# Editing a nanobody against a Cuscuta epithymum ubiquitin-like protease family protein

The target was a ubiquitin-like protease family profile domain-containing protein from Cuscuta epithymum, possibly just one domain of it: MFGYLYKQCVQKNMKNTYGFFDPHSIQEVGNKPDEVQTYILSYLGEDKECYLFPYYYPNHWQLFVLCPRQNSIVFLCSLGNKPKKNIKSLLDLSMQAHQMT

The starting binder was a 120-residue nanobody: DVQLVESGGGLVQAGGSLGLSCAASGTDFDSNTMGWYRQAPGKQREMVATSDSNGNTDYADSAKGRFTISRDNAKNTVYLQMNSLKPEDTAVYYCNYDMDLDDYIMILYWGQGTQVTVSS

Modelled complex:
């Protein structure tokens, strides 16, 4: 699913507008928070307009869209849940650290 | 789109006071939480105070009794009055605006930050 969207962006020369985080590298299971933050900050350095951050929690996919120039994050959850505090804090910290560089 | 404009930061001596303000433009809002967060060098960002659209407020233990959050919904503005400032309050203060567009979509906005420096 998300791999398909990435391939379509590359094929249509949309790569400079949208970034797509690797879903496997950003989940809390199997990844240390510091390593996830390092990945986020490195990818944010590519200066895209928006970054898609797909997140699986608790039993379904959610989407964070990080928009550094607007200093905002769009959170989408089809079940109406609010963002998990730990991932929200990690994303907020990463976005602000990026702005400071 | 919503834009947040923070003001009021600066240098102040310990025991002094500062008032911060954050104006949100680009939308009228009734069902939103606004807040102030801060991040000192080498520290994680922490909540300082929040105010929901119903007037419910929440404060970090470090801010209770010294800081007061208030909001003016007609101006889409949130304020943080900081009294009895301590050097430990030195940080970049960020305005936050969590907007519920509907049951399934939330937009999280942050200001660029305003520096508060408290000298001893």
């Amino acid at each position: 699913m998300f791999g398909y969207l990435y391939k379509q962006c590359v094929q249509k020369n949309m790569k400079n507008t949208y970034g797509f985080f690797d879903p496997h590298s950003i989940q809390e299971v199997g990844n240390k928070p510091d390593e996830v933050q390092t990945y986020i900050l490195s990818y944010l350095g590519e200066d895209k307009e928006c970054y898609l951050f797909p997140y699986y929690y608790p039993n379904h996919w959610q989407l964070f869209v990080l928009c550094p120039r607007q200093n905002s994050i769009v959170f989408l959850c089809s079940l109406g849940n609010k963002p998990k505090k730990n991932i929200k804090s990690l994303l907020d910290l990463s976005m602000q650290a990026h702005q400071m560089t | 789109d919503v834009q947040l404009v923070e003001s009021g930061g600066g240098l102040v001596q310990a025991g002094g006071s500062l008032g911060l303000s954050c104006a949100a433009s680009g939308t009228d809002f009734d069902s939103n939480t606004m807040g102030w967060y801060r991040q000192a060098p080498g520290k994680q960002r922490e909540m300082v105070a929040t105010s929901d659209s119903n007037g419910n407020t929440d404060y970090a233990d470090s801010a209770k009794g010294r800081f007061t959050i208030s909001r003016d919904n007609a101006k889409n503005t949130v304020y943080l009055q900081m009294n009895s400032l301590k050097p430990e309050d030195t940080a970049v203060y960020y305005c936050n605006y969590d907007m519920d567009l509907d049951d399934y979509i939330m937009i999280l906005y942050w200001g660029q930050g305003t520096q508060v420096t408290v000298s001893s």

The target site comprised a strand from N71 to C77, loop residues S78, G80, K82 and P83, and helical residues Q70, K88, D92, Q96 and M100. Numbering runs sequentially along each chain and follows no antibody scheme. All structures were computed rather than measured, so read every effect on binding as a prediction.

Each candidate was made from the incumbent, the best design so far, and compared with it. The first incumbent was the starting nanobody, which could not be placed reliably on the target.

## Candidate 1: Y104→D + I107→L

Y104→D + I107→L ranked worse than the start. In the binder's CDR3 loop, an aromatic ring became a short acid, and a hydrophobic side chain changed its branching. Neither design had a dependable pose, so contacts could not explain the loss.

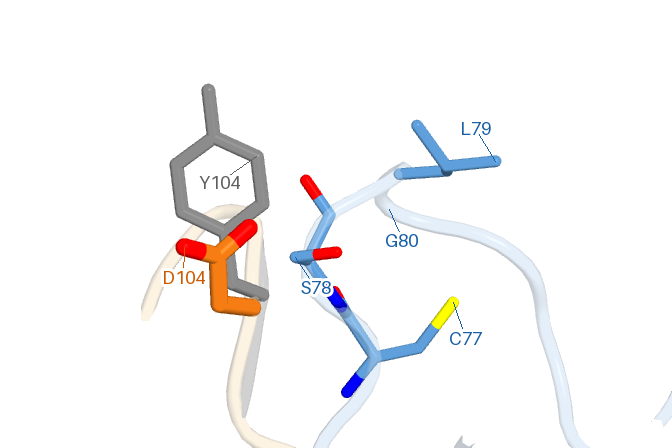
Y104→D near target C77, S78, L79 and G80, with the old side chain gray, the new one orange and target residues blue. Each close-up shows one of several predicted models, with close polar atoms joined by dashes; some don't hold up in repeat predictions, and the text doesn't count them.

## Candidate 2: I105→P + L108→F

Predicted affinity was lower with I105→P + L108→F. Proline restricts the backbone and removes an amide hydrogen, while phenylalanine adds bulk. With the binder's placement still uncertain, neither CDR3 replacement could be singled out.

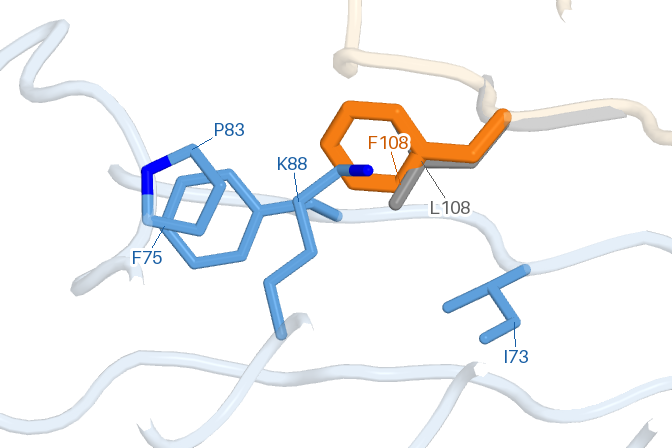
L108→F with target I73, F75, P83 and K88.

## Candidate 3: Y104→L + L108→A

Y104→L + L108→A was expected to hurt binding. Both replacements shrank CDR3 side chains, perhaps leaving less surface to bury, but there was no trustworthy pose to support that reading.

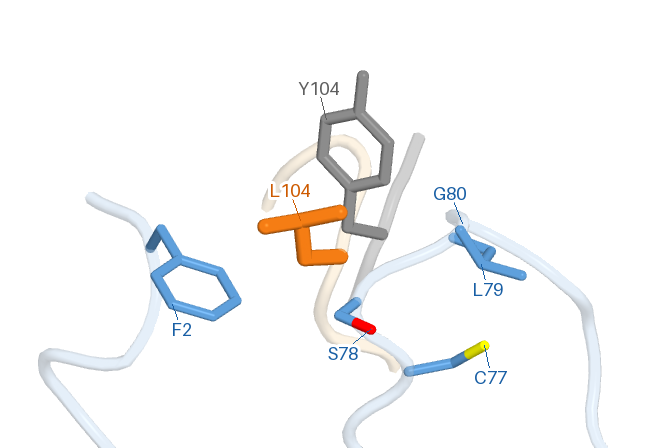
Y104→L with target F2 and C77 through G80.

## Candidate 4: D100→G + I107→Y

The pair D100→G + I107→Y ranked worse. The binder traded a charge for flexible glycine and an aliphatic side chain for a larger ring. Its position on the target remained unresolved, as did the cause.

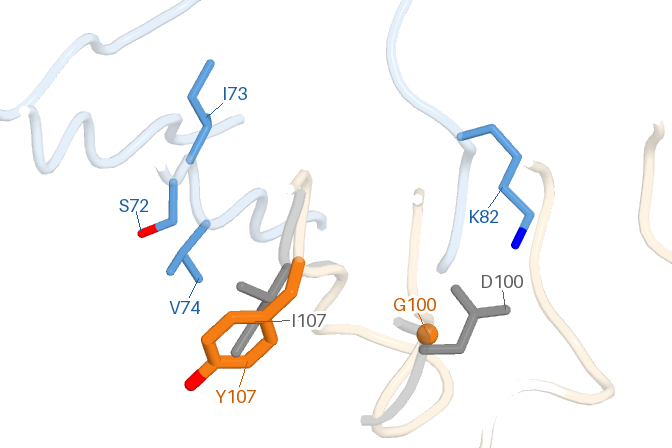
D100→G + I107→Y with target S72, I73, V74 and K82.

## Candidate 5: D103→S

D103→S left predicted affinity about the same. Removing this negative charge from CDR3 did not settle the pose, and the starting design remained the incumbent.

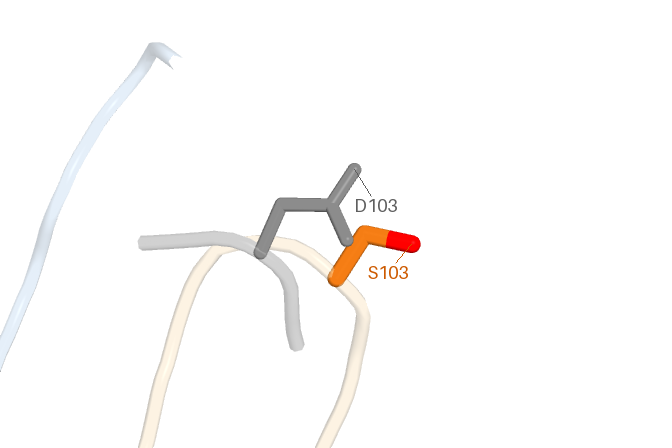
D103→S, with the old binder laid onto the new pose and no target residue close enough to draw.

## Candidate 6: Y109→T

With Y109→T, the modelled interface improved greatly, and the candidate became the incumbent. The binder now took a defined pose, in which its T109 hydrogen-bonded to target S72. Binder Y104, M106 and L108 made backbone hydrogen bonds with target C77, F75 and I73 respectively, the alternating pattern of antiparallel strands.

Threonine favors extended backbones and holds its hydroxyl close to the main chain. It plausibly suited both this pairing and the small serine opposite.

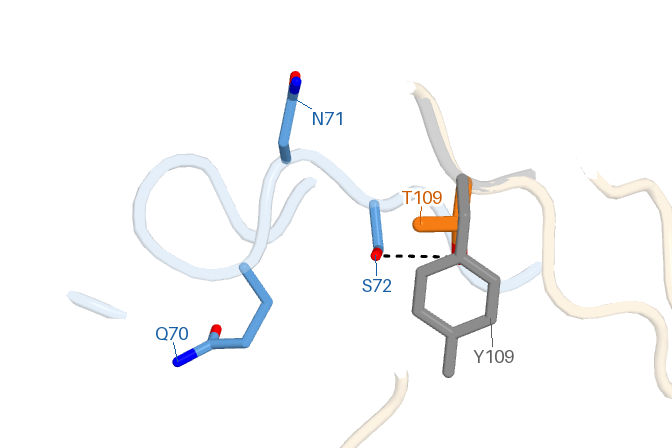
Y109→T with target Q70, N71 and S72, the old binder laid onto the new pose.

## Candidate 7: L101→N

Predicted affinity was far lower after L101→N. Binder L101 had made no consistent contact with the target, yet a polar asparagine there left the pose uncertain. Interface contacts did not explain this, though the leucine may have helped hold CDR3 in shape.

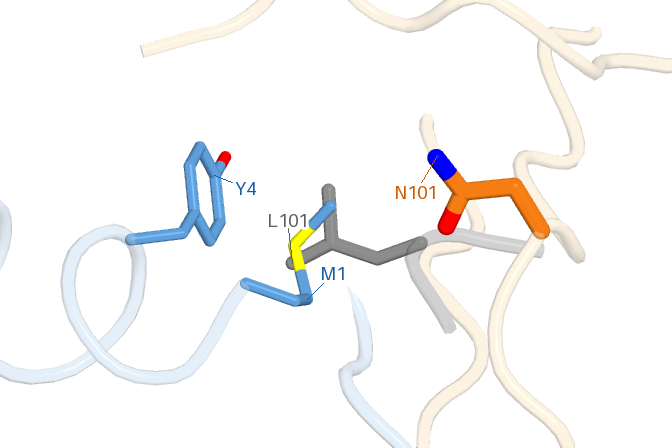
L101→N with target M1 and Y4.

## Candidate 8: Y104→D + I107→V

Y104→D + I107→V ranked worse than the incumbent. The aspartate kept the backbone bond to target C77 and the contact with S78, and also rested against C77. The valine brushed target I73 and V74, where isoleucine had brushed only I73. These small shifts offered no clear cause, although partly burying a charge can be costly.

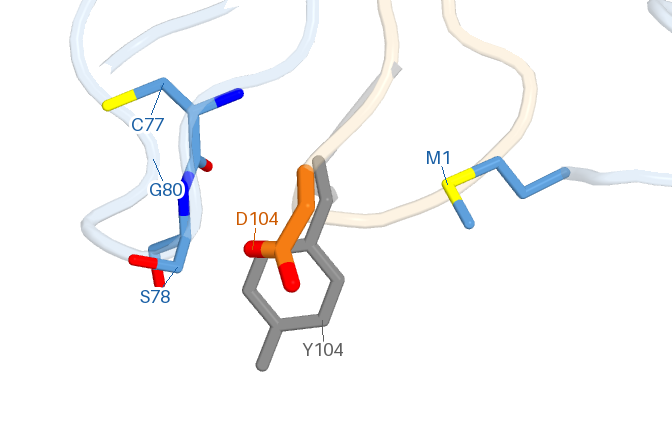
Y104→D with target M1, C77, S78 and G80.

## Candidate 9: Y104→F

Y104→F made no appreciable difference to the ranking and was not kept. Like tyrosine, phenylalanine bonded through its backbone to target C77 and lay against S78. The tyrosine hydroxyl therefore seemed dispensable.

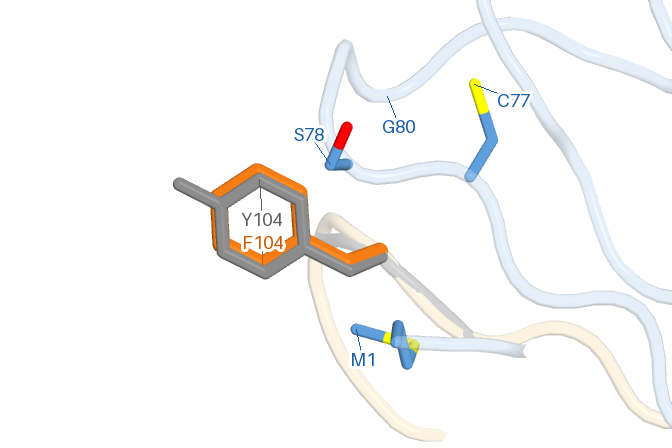
Y104→F with target M1, C77, S78 and G80.

## Candidate 10: Y104→K + I105→V

Predicted affinity held level with Y104→K + I105→V, so the incumbent stayed. Lysine preserved the backbone bond to target C77 and leaned on C77 and S78. Binder I105 had sat against target L76, whereas the smaller valine only grazed V74 and F75. A ring at binder position 104 appeared unnecessary in this combination, perhaps because its hydrogen bond came from the main chain.

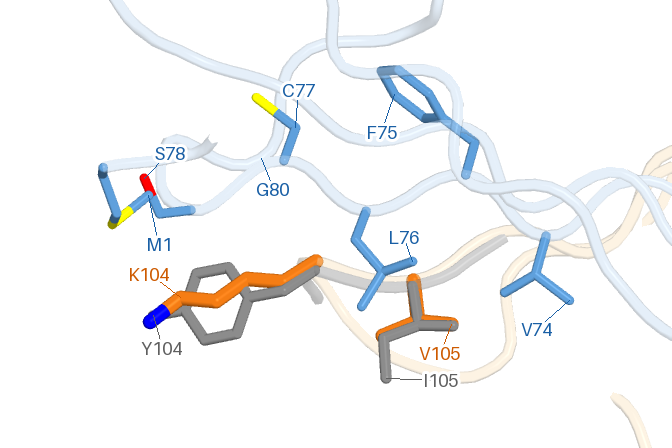
Y104→K + I105→V with target M1, V74 through S78, and G80.

## Candidate 11: D103→Y

D103→Y ranked about even with the incumbent and was set aside. Aspartate had scarcely reached target G80, while tyrosine lay against L79 and G80 and hydrogen-bonded to the L79 backbone. The added contacts brought no predicted gain, possibly because fixing an exposed side chain and stripping its water offset them.

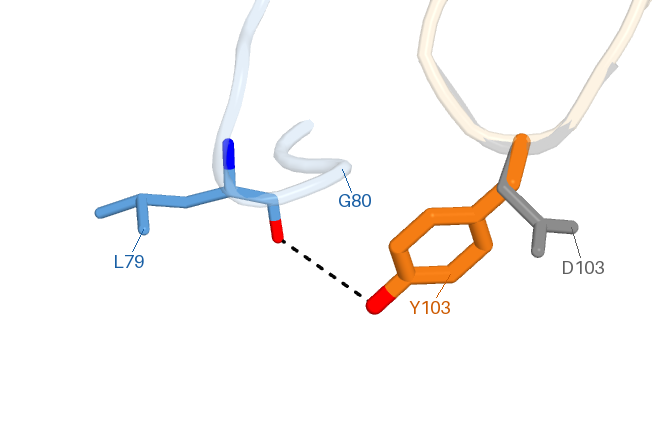
D103→Y with target L79 and G80.

## Candidate 12: D98→Y + T109→P

The modelled interface deteriorated sharply with D98→Y + T109→P. Binder D98 had lightly touched target K88, and binder T109 had bonded to target S72. Afterwards, no reliable pose remained. Proline lacks threonine's hydroxyl and fits poorly in strands, which made it a reasonable suspect, but the bulky new tyrosine could also have contributed.

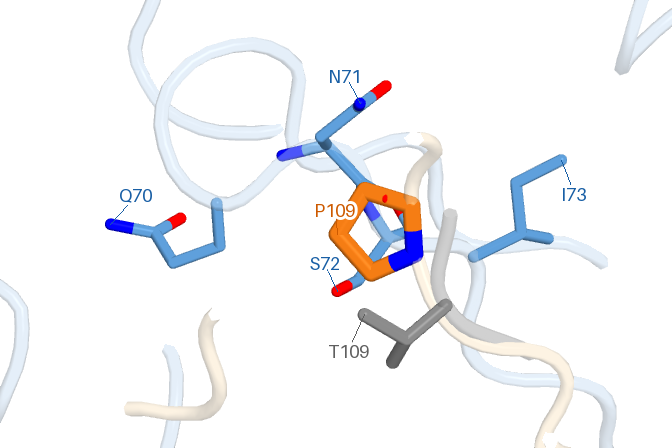
T109→P with target Q70 through I73, the variant laid onto the earlier design's pose.

## Candidate 13: M106→L

M106→L was expected neither to help nor to hurt, and methionine stayed. Leucine retained the backbone bond to target F75 and the contacts with F75 and P83, losing only the one with K82. Either hydrophobic side chain seemed adequate for this largely nonpolar patch.

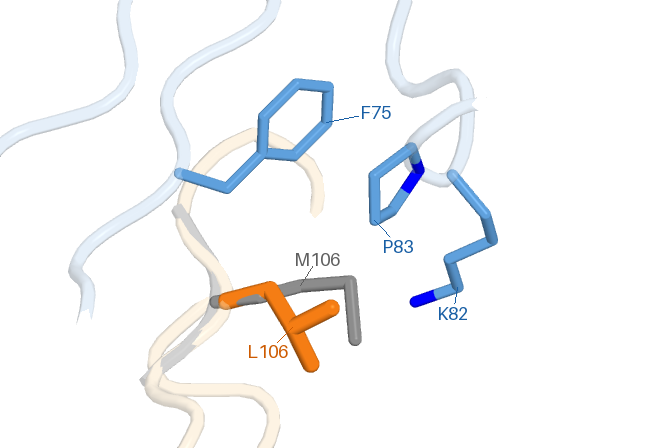
M106→L with target F75, K82 and P83.

## Candidate 14: I105→L

I105→L ranked far worse. Isoleucine had nestled against target L76, but with leucine the binder could no longer be placed with confidence. The two are isomers, so shape or backbone preference probably mattered more than hydrophobicity. Leucine branches one carbon farther from the backbone, which may have fitted poorly beside the target strand.

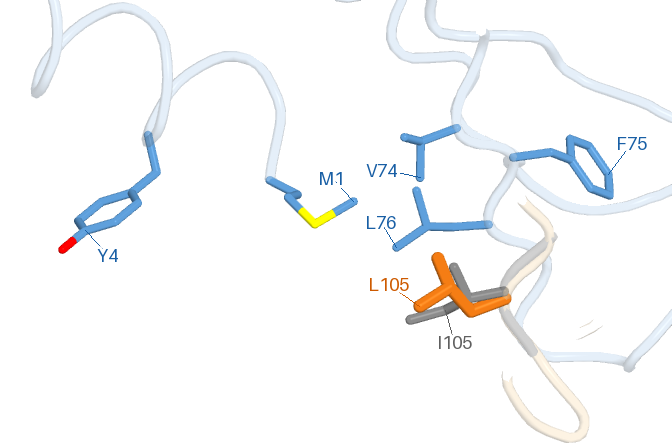
I105→L with target M1, Y4, V74, F75 and L76.

## Candidate 15: I105→M + L108→F

Predicted affinity was far higher with I105→M + L108→F, and both replacements joined T109 in the new incumbent. Methionine reached target V74 as well as L76. Phenylalanine kept leucine's backbone bond to target I73 and its contacts with I73 and K88, and extended to P83. Binder I107 also settled against target S72 and V74. In exchange, binder R45 lost a hydrogen bond to target Q96, and binder M106 lost its packing with target F75.

A flexible, unbranched methionine may have adapted where leucine could not, while the ring plausibly covered more nonpolar surface. Neither replacement was tested alone, so the credit belonged to the pair.

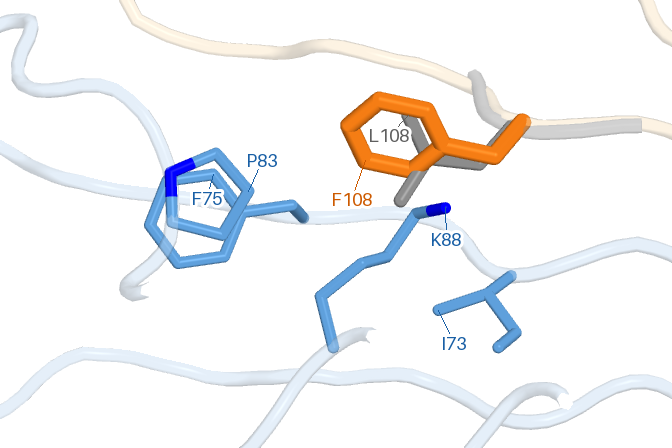
L108→F with target I73, F75, P83 and K88.

## Candidate 16: T109→Y

The reversion T109→Y was expected to hurt binding. Tyrosine rested on target S72 without threonine's hydrogen bond. Binder F108 gained contact with target F75, but binder M106 and I107 drew away from target K82 and S72 respectively. Threonine had now outranked tyrosine in two backgrounds, supporting the inference that a short hydrogen-bonding side chain suited this spot.

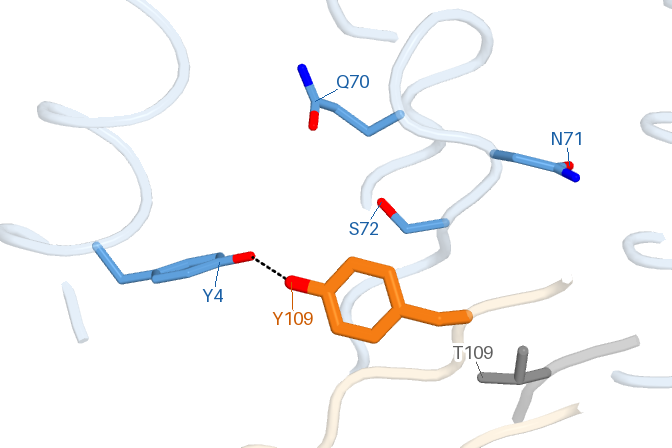
T109→Y with target Y4, Q70, N71 and S72.

## Candidate 17: Y104→W + F108→M

With Y104→W + F108→M, the modelled interface deteriorated. Both positions kept their backbone bonds, and methionine touched the same target residues as phenylalanine had. Tryptophan lay against target L76 instead of S78, and binder M106 gained contact with target P83.

Farther along, binder I107 lost target S72, and binder W110 and G111 lost backbone hydrogen bonds to target N71. That end of the pairing may have loosened, though either replacement could have been responsible.

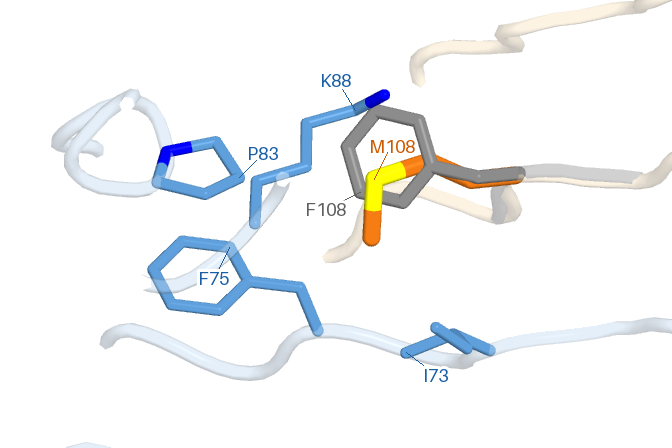
F108→M with target I73, F75, P83 and K88.

## Candidate 18: N32→T + M105→V

N32→T + M105→V ranked better and became the incumbent. Binder position 32, in CDR1, had no lasting target contact before or after. Valine stayed against target L76 but gave up V74, while binder M106 and I107 lost contact with target K82 and S72 respectively.

The contacts thus did not account for the gain. Valine's preference for strands or an effect of threonine within the nanobody might have helped, but the two were not separated.

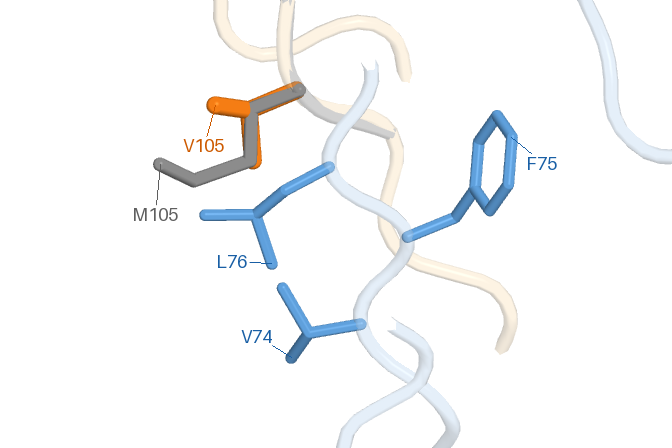
M105→V with target V74, F75 and L76.

## Candidate 19: D103→Q + M106→Y

Predicted affinity was much lower for D103→Q + M106→Y. Glutamine, like aspartate, only skimmed target G80. Tyrosine kept the backbone bond to target F75 and added packing against F75, K82 and P83. Binder D100 gained a salt bridge to target K82, and binder Y104 and T109 pressed against target C77 and S72 respectively.

Binder F108, however, lost target P83. The new ring may have competed with F108 for that surface, but the mostly added contacts did not clearly explain so large a drop, and neither replacement was isolated.

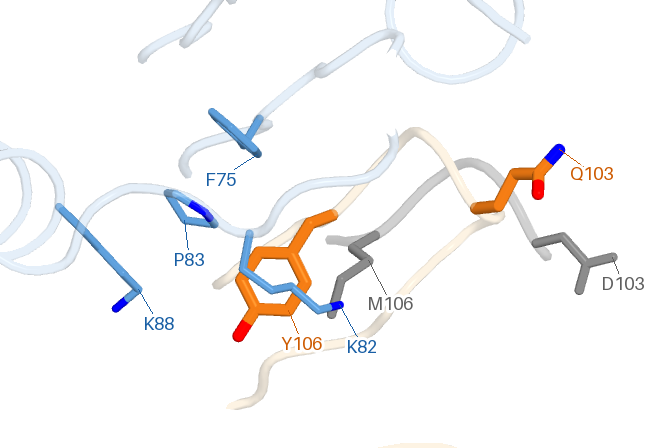
D103→Q + M106→Y with target F75, K82, P83 and K88, the old binder laid onto the new pose.

## The final design: N32→T + I105→V + L108→F + Y109→T

Candidate 18 was the best overall, with this sequence: DVQLVESGGGLVQAGGSLGLSCAASGTDFDSTTMGWYRQAPGKQREMVATSDSNGNTDYADSAKGRFTISRDNAKNTVYLQMNSLKPEDTAVYYCNYDMDLDDYVMIFTWGQGTQVTVSS

It ranked far better than the start, and its interface was predicted with confidence.

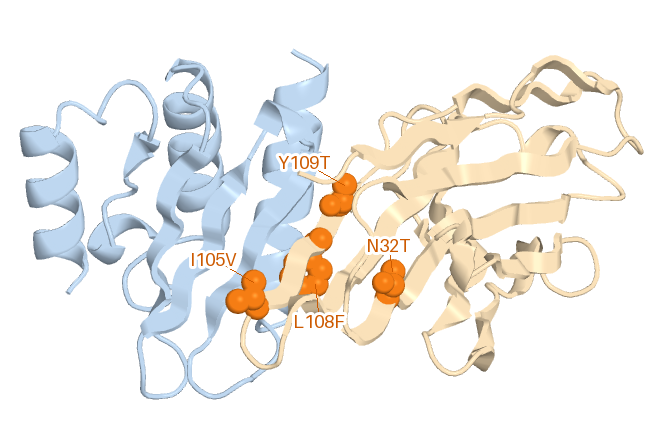
The whole final complex, with the target pale blue, the binder pale orange and side chains that differ from the start as orange spheres.

## What this target wants from a binder

The predictions favored a CDR3 that paired with the target strand, with binder positions 104, 106 and 108 bonding backbone to backbone with target C77, F75 and I73. The framework extended this interface through hydrogen bonds from binder W110 and G111 to target N71, from W110 to target D92, and from Q39 to target Q96.

The clearest side-chain preference was for threonine at binder position 109, bonding to target S72. The best-ranked design also placed phenylalanine at 108 against target I73, P83 and K88, isoleucine at 107 against target V74, and valine at 105 against target L76, although support for these came from paired replacements. Methionine or leucine served at binder position 106 and tyrosine or phenylalanine at 104, while single replacements at 103 made little difference.

The predictions argued against leucine at binder position 105, tyrosine at 109 and asparagine in place of L101. Pairs that introduced a CDR3 proline, aspartate at 104 or tyrosine at 106 also ranked worse. Overall, they favored side chains compatible with the strand pairing, and extra contacts alone were a poor guide to predicted affinity.